A tyrosine sits at the centre of this site, on a helix that also presents arginines to the binder. The target is a PadR N-terminal domain-containing transcription regulator from Streptomycetaceae.

Target sequence: MNPYEVERRTLLTPVLLLLLAERGGHGYELVRRLVDMGWPDAESAHVYRVLRGLETCGAVTSHWDASDHGPARRVYAVTHQGAMELALWFVRLGELHGILHVFLERYVQLTDAAAGAGDDRPSAPLSTDRASTEPPSVDPSSTVHMRRIRK

Starting design, a 67-residue minibinder: PKLTREFIEEMYERAMNASPEEWESVMDEFIDVYEETPENPEEDGEESTEGLLALALEYFDKIMAAQ

Here is the predicted structure of the unmutated complex.
Amino acid sequence: MNPYEVERRTLLTPVLLLLLAERGGHGYELVRRLVDMGWPDAESAHVYRVLRGLETCGAVTSHWDASDHGPARRVYAVTHQGAMELALWFVRLGELHGILHVFLERYVQLTDAAAGAGDDRPSAPLSTDRASTEPPSVDPSSTVHMRRIRK
Amino acid sequence: PKLTREFIEEMYERAMNASPEEWESVMDEFIDVYEETPENPEEDGEESTEGLLALALEYFDKIMAAQ
């Protein structure tokens, strides 16, 4: 199992709730909105599955909008319960964000200490700090996998 | 049911022609079969499992975009 897949699946729920709380919409639009915010693997099948689960638990509703634009479209909207759950997610994600910030700081301190202890080169890659803080890419395979759901 | 090209094309046709009441069950069946399909062991087949999984996602996207 790919560890990034577990992380993505967990976070998709609150992100979809946020998008719907901002504005209701149909499933394809939600997939596009995820892509636009940089979601790394926005698969319409996974979005559909999460929306179905949210609807089953009462956080989201849907209806078929037969208005003007040709075929009927299934429109999703957040419920009052969903908005309350989103507020709880905000607290949880704020706590997670704090932990992640500390993790990243300590990793930088760790790599600085190792570089200082064994540094026989005075040149630090200071001119490319953003490039040197780039996480190692574990995704050469993701460029091939075309937004697949991993099982 | 197994994930085959024939199944994928059938799900697409059913979803595109479904009434609003039927659409959900068609999509649930499609995604259930997709999710039940294991990766990897059939790389040797003429329609590889990886190829079928990618095709299924493509068709699922087409259905979602058309609504």
């Amino acid at each position: 199992m790919n560890p990034y897949e577990v992380e993505r699946r967990t976070l998709l729920t609150p992100v979809l709730l946020l998008l719907l709380a901002e504005r209701g919409g149909h499933g394809y639009e939600l997939v596009r909105r995820l892509v636009d915010m940089g979601w790394p693997d926005a698969e319409s099948a996974h979005v559909y599955r999460v929306l179905r689960g949210l609807e089953t638990c009462g956080a989201v509703t849907s209806h078929w909008d037969a208005s003007d634009h040709g075929p009927a479209r299934r429109v999703y909207a957040v419920t009052h319960q969903g908005a309350m759950e989103l507020a709880l997610w905000f607290v949880r994600l704020g706590e997670l964000h704090g932990i992640l910030h500390v993790f990243l700081e300590r990793y930088v301190q760790l790599t600085d200490a190792a570089a200082g202890a064994g540094d026989d080169r005075p040149s630090a890659p200071l001119s490319t700090d953003r490039a040197s803080t780039e996480p190692p890419s574990v995704d050469p395979s993701s460029t091939v996998h075309m937004r697949r759901i991993r099982k | 049911p197994k994930l085959t090209r024939e199944f994928i094309e059938e799900m697409y046709e059913r979803a595109m022609n479904a009434s609003p009441e039927e659409w959900e069950s068609v999509m649930d069946e499609f995604i259930d079969v997709y999710e039940e399909t294991p990766e990897n062991p059939e790389e040797d087949g003429e329609e590889s499992t990886e190829g079928l999984l990618a095709l299924a996602l493509e068709y699922f996207d087409k259905i979602m975009a058309a609504q």

That tyrosine, target Tyr48, meets the binder's second and third helices. All structures and binding outcomes here come from computation, and none has been measured.

## Variant 1: E35D

Binder Glu35, in helix 2, forms a salt bridge with target Arg49. Shortening it to aspartate does essentially nothing to predicted binding. Asp35 keeps the bridge, although binder Asp32 loses its own to the same arginine. The starting design remains the current lead.

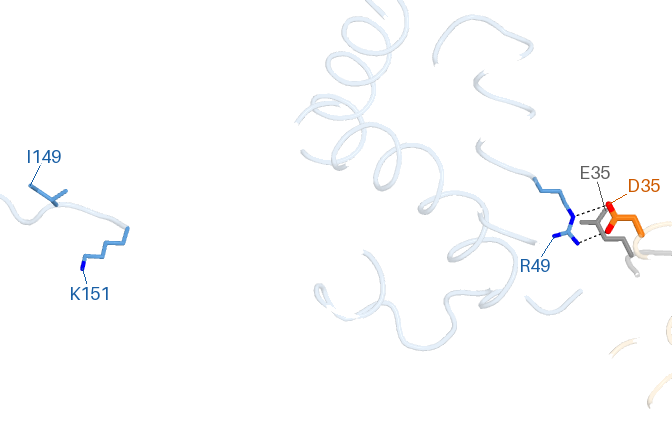
E35D near target Arg49, with the old side chain gray, the new one orange and target residues blue. Dashes in these pictures mark polar contacts in a single prediction; the text goes by what most predictions agree on, which may be fewer bonds.

## Variant 2: E24D

Binder Glu24, in helix 2, forms salt bridges with target Arg52 and Arg74 and lies near the target's like-charged Glu55. In this model, E24D appears to leave the binder better at binding. Asp24 keeps both bridges and hydrogen-bonds to target Tyr48, while binder Asp28 loses that bond. The shorter acid probably also eases repulsion from Glu55. This variant becomes the current lead.

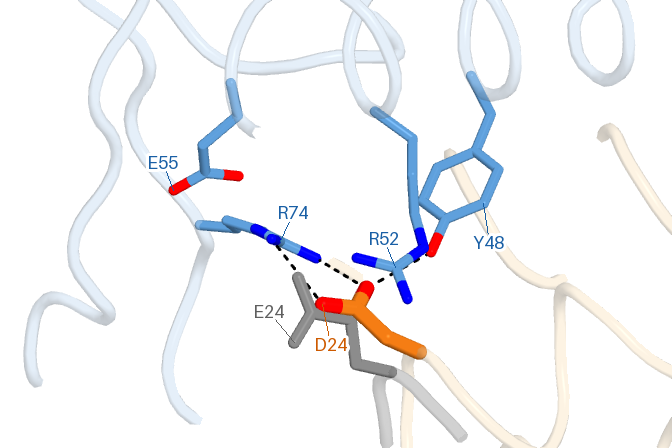
E24D among target Tyr48, Arg52, Glu55 and Arg74.

## Variant 3: D32E

Binder Asp32, in helix 2, pairs with target Arg49. The prediction classes D32E as affinity-neutral. Glu32 has no lasting target contact, which suggests that this bridge is dispensable. The swap is not kept.

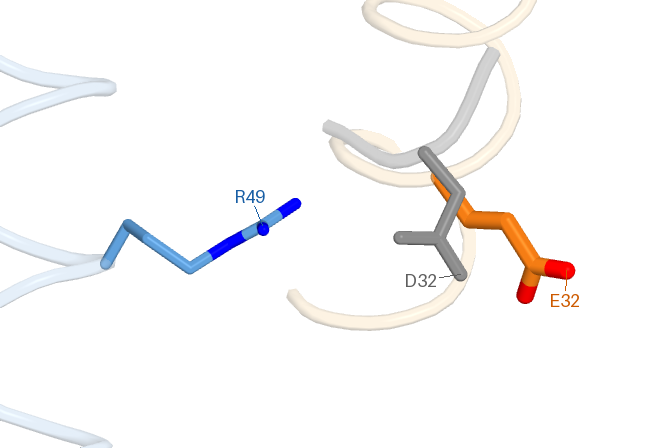
D32E beside target Arg49.

## Variant 4: E35D with Asp24

In the current lead, binder Glu35 bridges target Arg9 and Arg49. After E35D, the binder is predicted to hold the target about as tightly as before. Asp35 retains only the Arg49 bridge, so reaching Arg9 seems to add little. Glu35 stays.

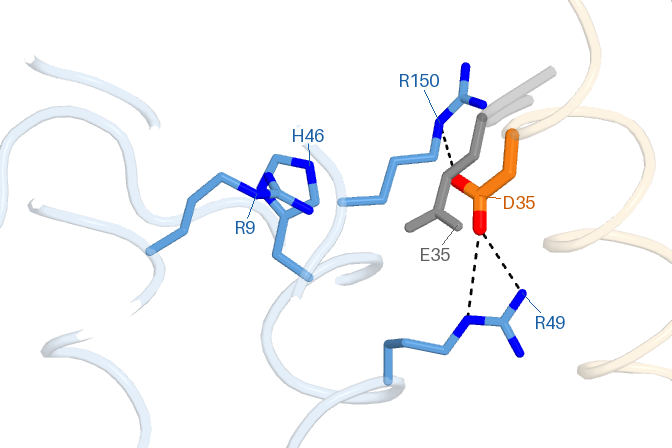
E35D with target Arg9, His46 and Arg49.

## Variant 5: Q67R

Gln67, the binder's last residue, rests against target Trp64. The Q67R variant is computed to bind more strongly than the current lead. Arg67 lies against target Trp64 and Pro71, hydrogen-bonds to the Ala72 backbone, and pairs backbone to backbone with Arg74. The nearby binder backbone also gains bonds to target His26 and Arg73. The long side chain plausibly anchors the end of the chain, and the swap is carried forward.

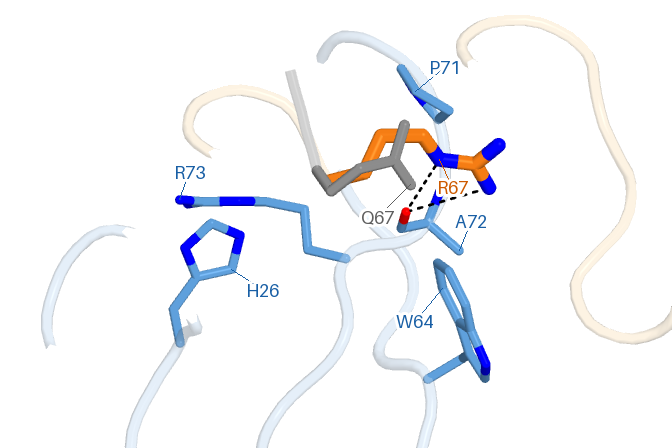
Q67R with target His26, Trp64, Pro71, Ala72 and Arg73.

## Variant 6: P20T

Binder Pro20, in helix 2, also touches target Trp64. Set against the current lead, P20T is indistinguishable in modelled binding. Threonine makes the same contact, so either small side chain appears to serve. Pro20 stays.

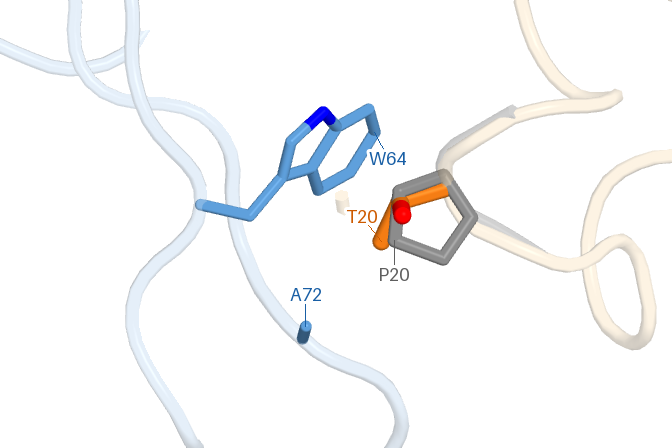
P20T near target Trp64 and Ala72.

## Variant 7: D24W

Binder Asp24 hydrogen-bonds to target Tyr48 and bridges Arg52 and Arg74. Swapping it for tryptophan reduces predicted binding sharply. Trp24 spreads over target Tyr48, Arg52, Glu55, Arg74 and Tyr76 and makes hydrogen bonds, but both salt bridges vanish. Added surface apparently cannot replace the charge, and the bulky ring may fit poorly. Asp24 stays.

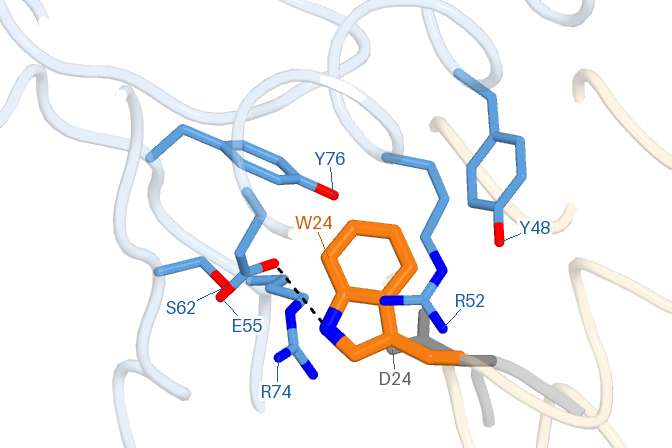
D24W among target Tyr48, Arg52, Glu55, Arg74 and Tyr76.

## Variant 8: M64Q

Binder Met64, in helix 3, nestles against target Gly27, Tyr28, Ser44 and Tyr48, with its backbone bonded to His26. In the model, M64Q leaves the binder worse at binding. Gln64 gains a hydrogen bond to the Ser44 backbone but loses His26, Gly27 and Tyr48. This tyrosine-lined patch probably prefers a nonpolar side chain. The swap is dropped.

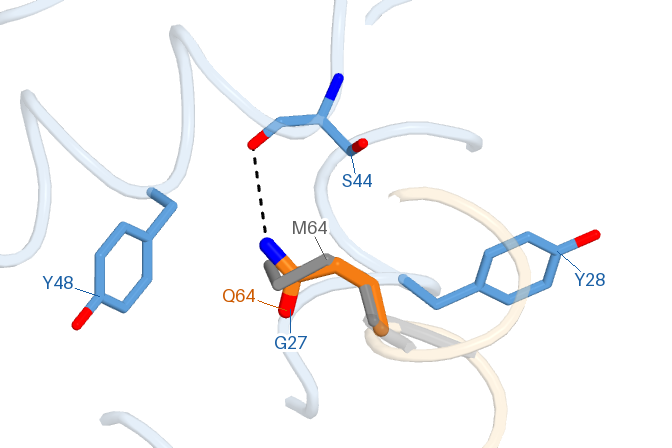
M64Q with target Gly27, Tyr28, Ser44 and Tyr48.

## Variant 9: E39D

Glu39, in a binder loop, has no persistent contact with the target. E39D is classed as neutral for predicted affinity. Asp39 touches target Arg148, while binder Arg67 loses a backbone bond to target His26, with no evident net effect. The current lead is unchanged.

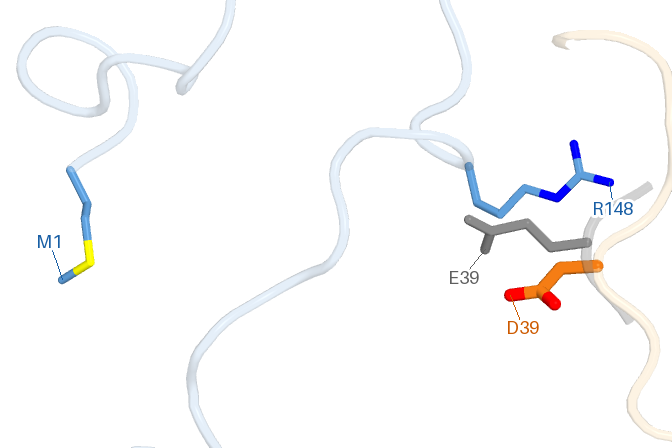
E39D near target Met1 and Arg148.

## Variant 10: E6A

Binder Glu6 lies in helix 1, away from the interface. After E6A, the binder is expected to hold on about as tightly as the current lead. Alanine does not reach the target either, which likely explains the result. Glu6 stays.

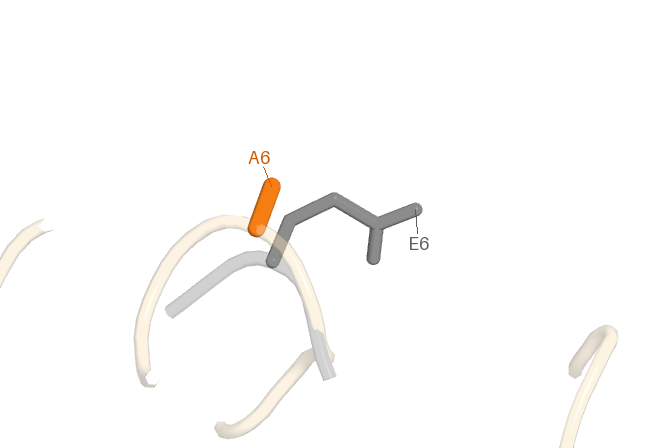
E6A, with no target residue close enough to draw.

## Variant 11: L57R

Binder Leu57, in helix 3, leans on target Glu43. The L57R variant is predicted to bind more strongly than the current lead, and replaces it. Arg57 only grazes Glu43. A positive charge may suit this acidic neighbour better than leucine does, but the contacts do not explain the gain.

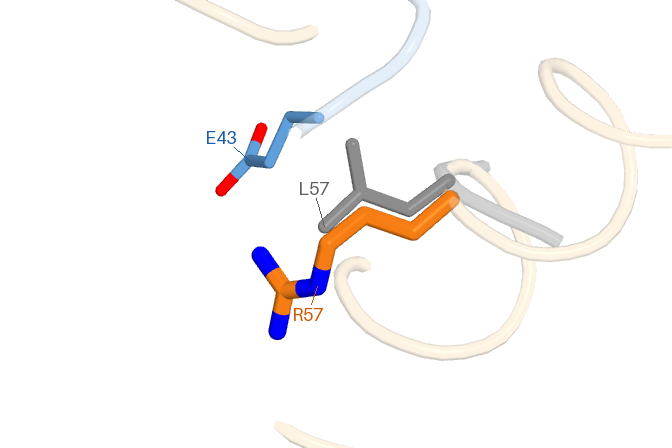
L57R beside target Glu43.

## Variant 12: R67W

Binder Arg67 contacts target Trp64 and Pro71 and bonds to the backbones of Ala72 and Arg74. Compared with the current lead, R67W is far inferior in computed binding. Trp67 makes backbone bonds to target Arg74 and His26 but loses Trp64, Pro71 and Ala72. A rigid ring seems unable to follow arginine's path. The swap is dropped.

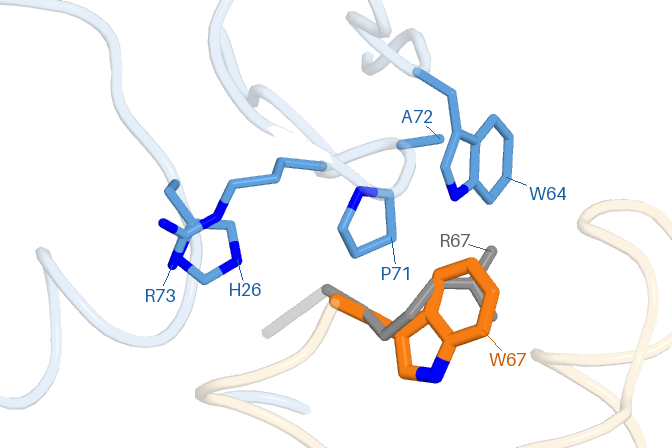
R67W with target His26, Trp64, Pro71 and Ala72.

## Variant 13: R67Q

This swap restores the starting glutamine in place of binder Arg67, which reaches target Trp64, Pro71, Ala72 and Arg74. Its effect is to reduce predicted binding. Gln67 keeps Trp64 and Arg74 but, like tryptophan, misses Pro71 and Ala72, so those contacts are a likely source of arginine's advantage. Arg67 stays.

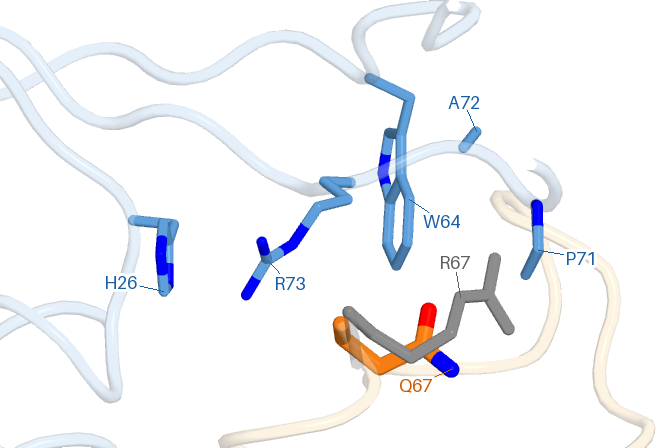
R67Q with target Trp64, Pro71 and Ala72.

## Variant 14: P38K

Pro38, in a binder loop, has no stable partner on the target. In this model, P38K appears to leave binding no better or worse. Lys38 forms salt bridges with target Glu5 and Glu43 but approaches the positive Arg9, and binder Glu35 loses its bridge to target Arg49. These changes may cancel. Pro38 stays.

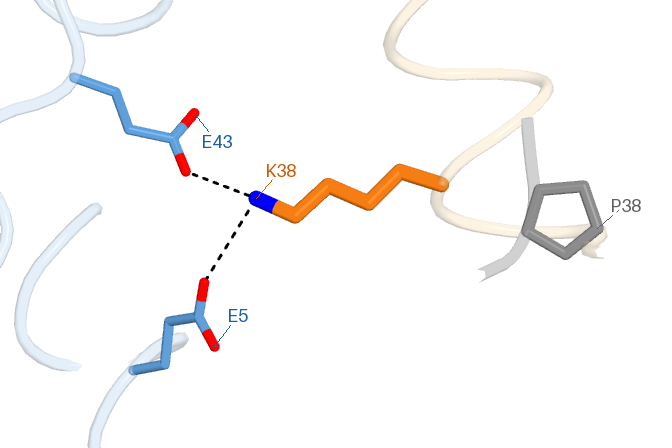
P38K near target Glu5 and Glu43.

## Variant 15: D24I

Binder Asp24 offers its carboxylate to target Tyr48, Arg52 and Arg74. The prediction classes D24I as affinity-reducing. Ile24 still touches both arginines but loses the salt bridges and the Tyr48 hydrogen bond. Since isoleucine is much smaller than tryptophan, bulk alone is unlikely to explain the losses here. The swap is not kept.

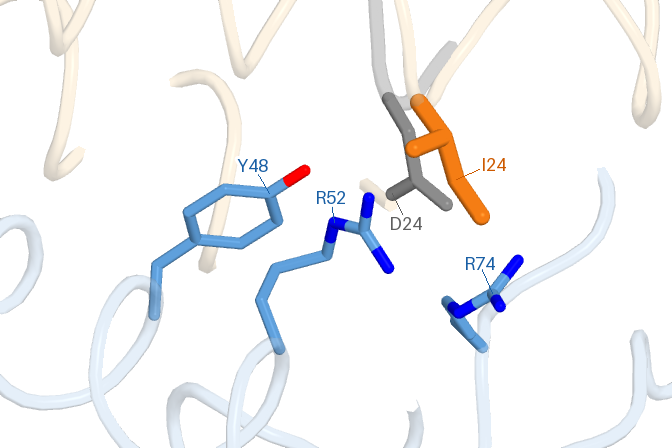
D24I among target Tyr48, Arg52 and Arg74.

## Variant 16: D24Y

Tyrosine replaces binder Asp24, the partner of target Tyr48, Arg52 and Arg74. After D24Y, the binder is predicted to hold the target more loosely than the current lead does. Tyr24 packs broadly and hydrogen-bonds to target Glu55, Ser62 and Arg74, yet forms no salt bridge. Neutral hydrogen bonds seem a poor substitute for the charge. Asp24 stays.

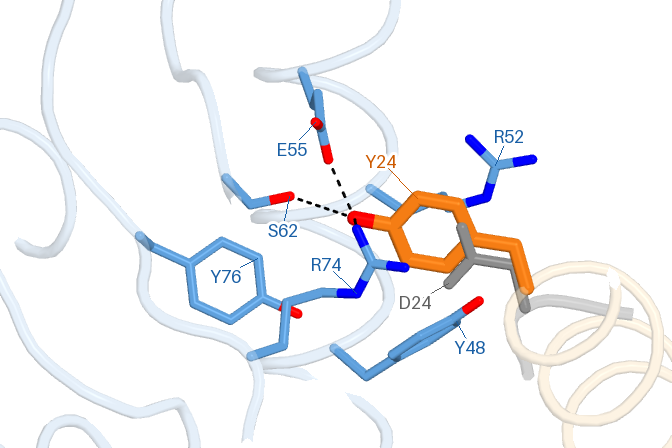
D24Y among target Tyr48, Arg52, Glu55, Ser62 and Arg74.

## What this target wants

The best design overall is variant 11, which carries E24D, L57R and Q67R. Its predicted binding is far better than that of the start, and its interface is modelled with confidence.

Final sequence: PKLTREFIEEMYERAMNASPEEWDSVMDEFIDVYEETPENPEEDGEESTEGLLALAREYFDKIMAAR

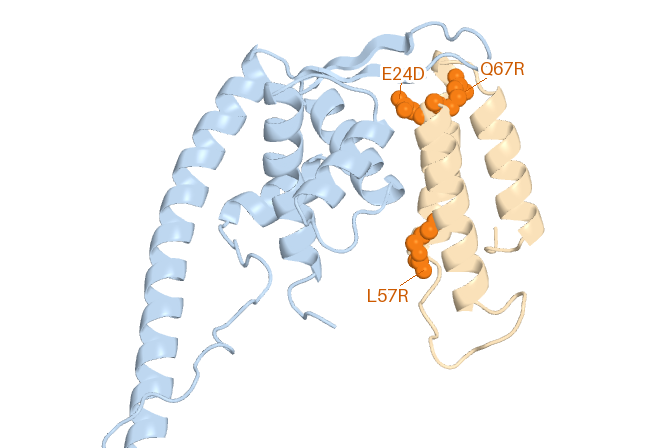
The final complex, with the target pale blue, the binder pale orange and side chains that differ from the start as orange spheres.

The predictions favor a short acid at binder position 24, where it can pair with target Arg52 and Arg74 and bond to Tyr48. At position 64 they favor methionine, set between target Tyr28 and Tyr48, and at position 67 an arginine that reaches target Trp64, Pro71 and Ala72. Arginine is also preferred to leucine at position 57, for reasons that remain unclear.

Binder Trp23, Met27 and Ile31 cover target Tyr48, while binder Phe60 and Asp61 meet target Ala45 and Ser44, respectively. None of these is varied, so their importance is inferred from the structure alone. The binder's acids at 32 and 35 face target Arg49 and each tolerates either length, and the swaps at 6, 20, 38 and 39 make little predicted difference.

The predictions argue against glutamine at binder positions 64 and 67, against trading the charge at 24 for more packing, and most strongly against tryptophan at either 24 or 67.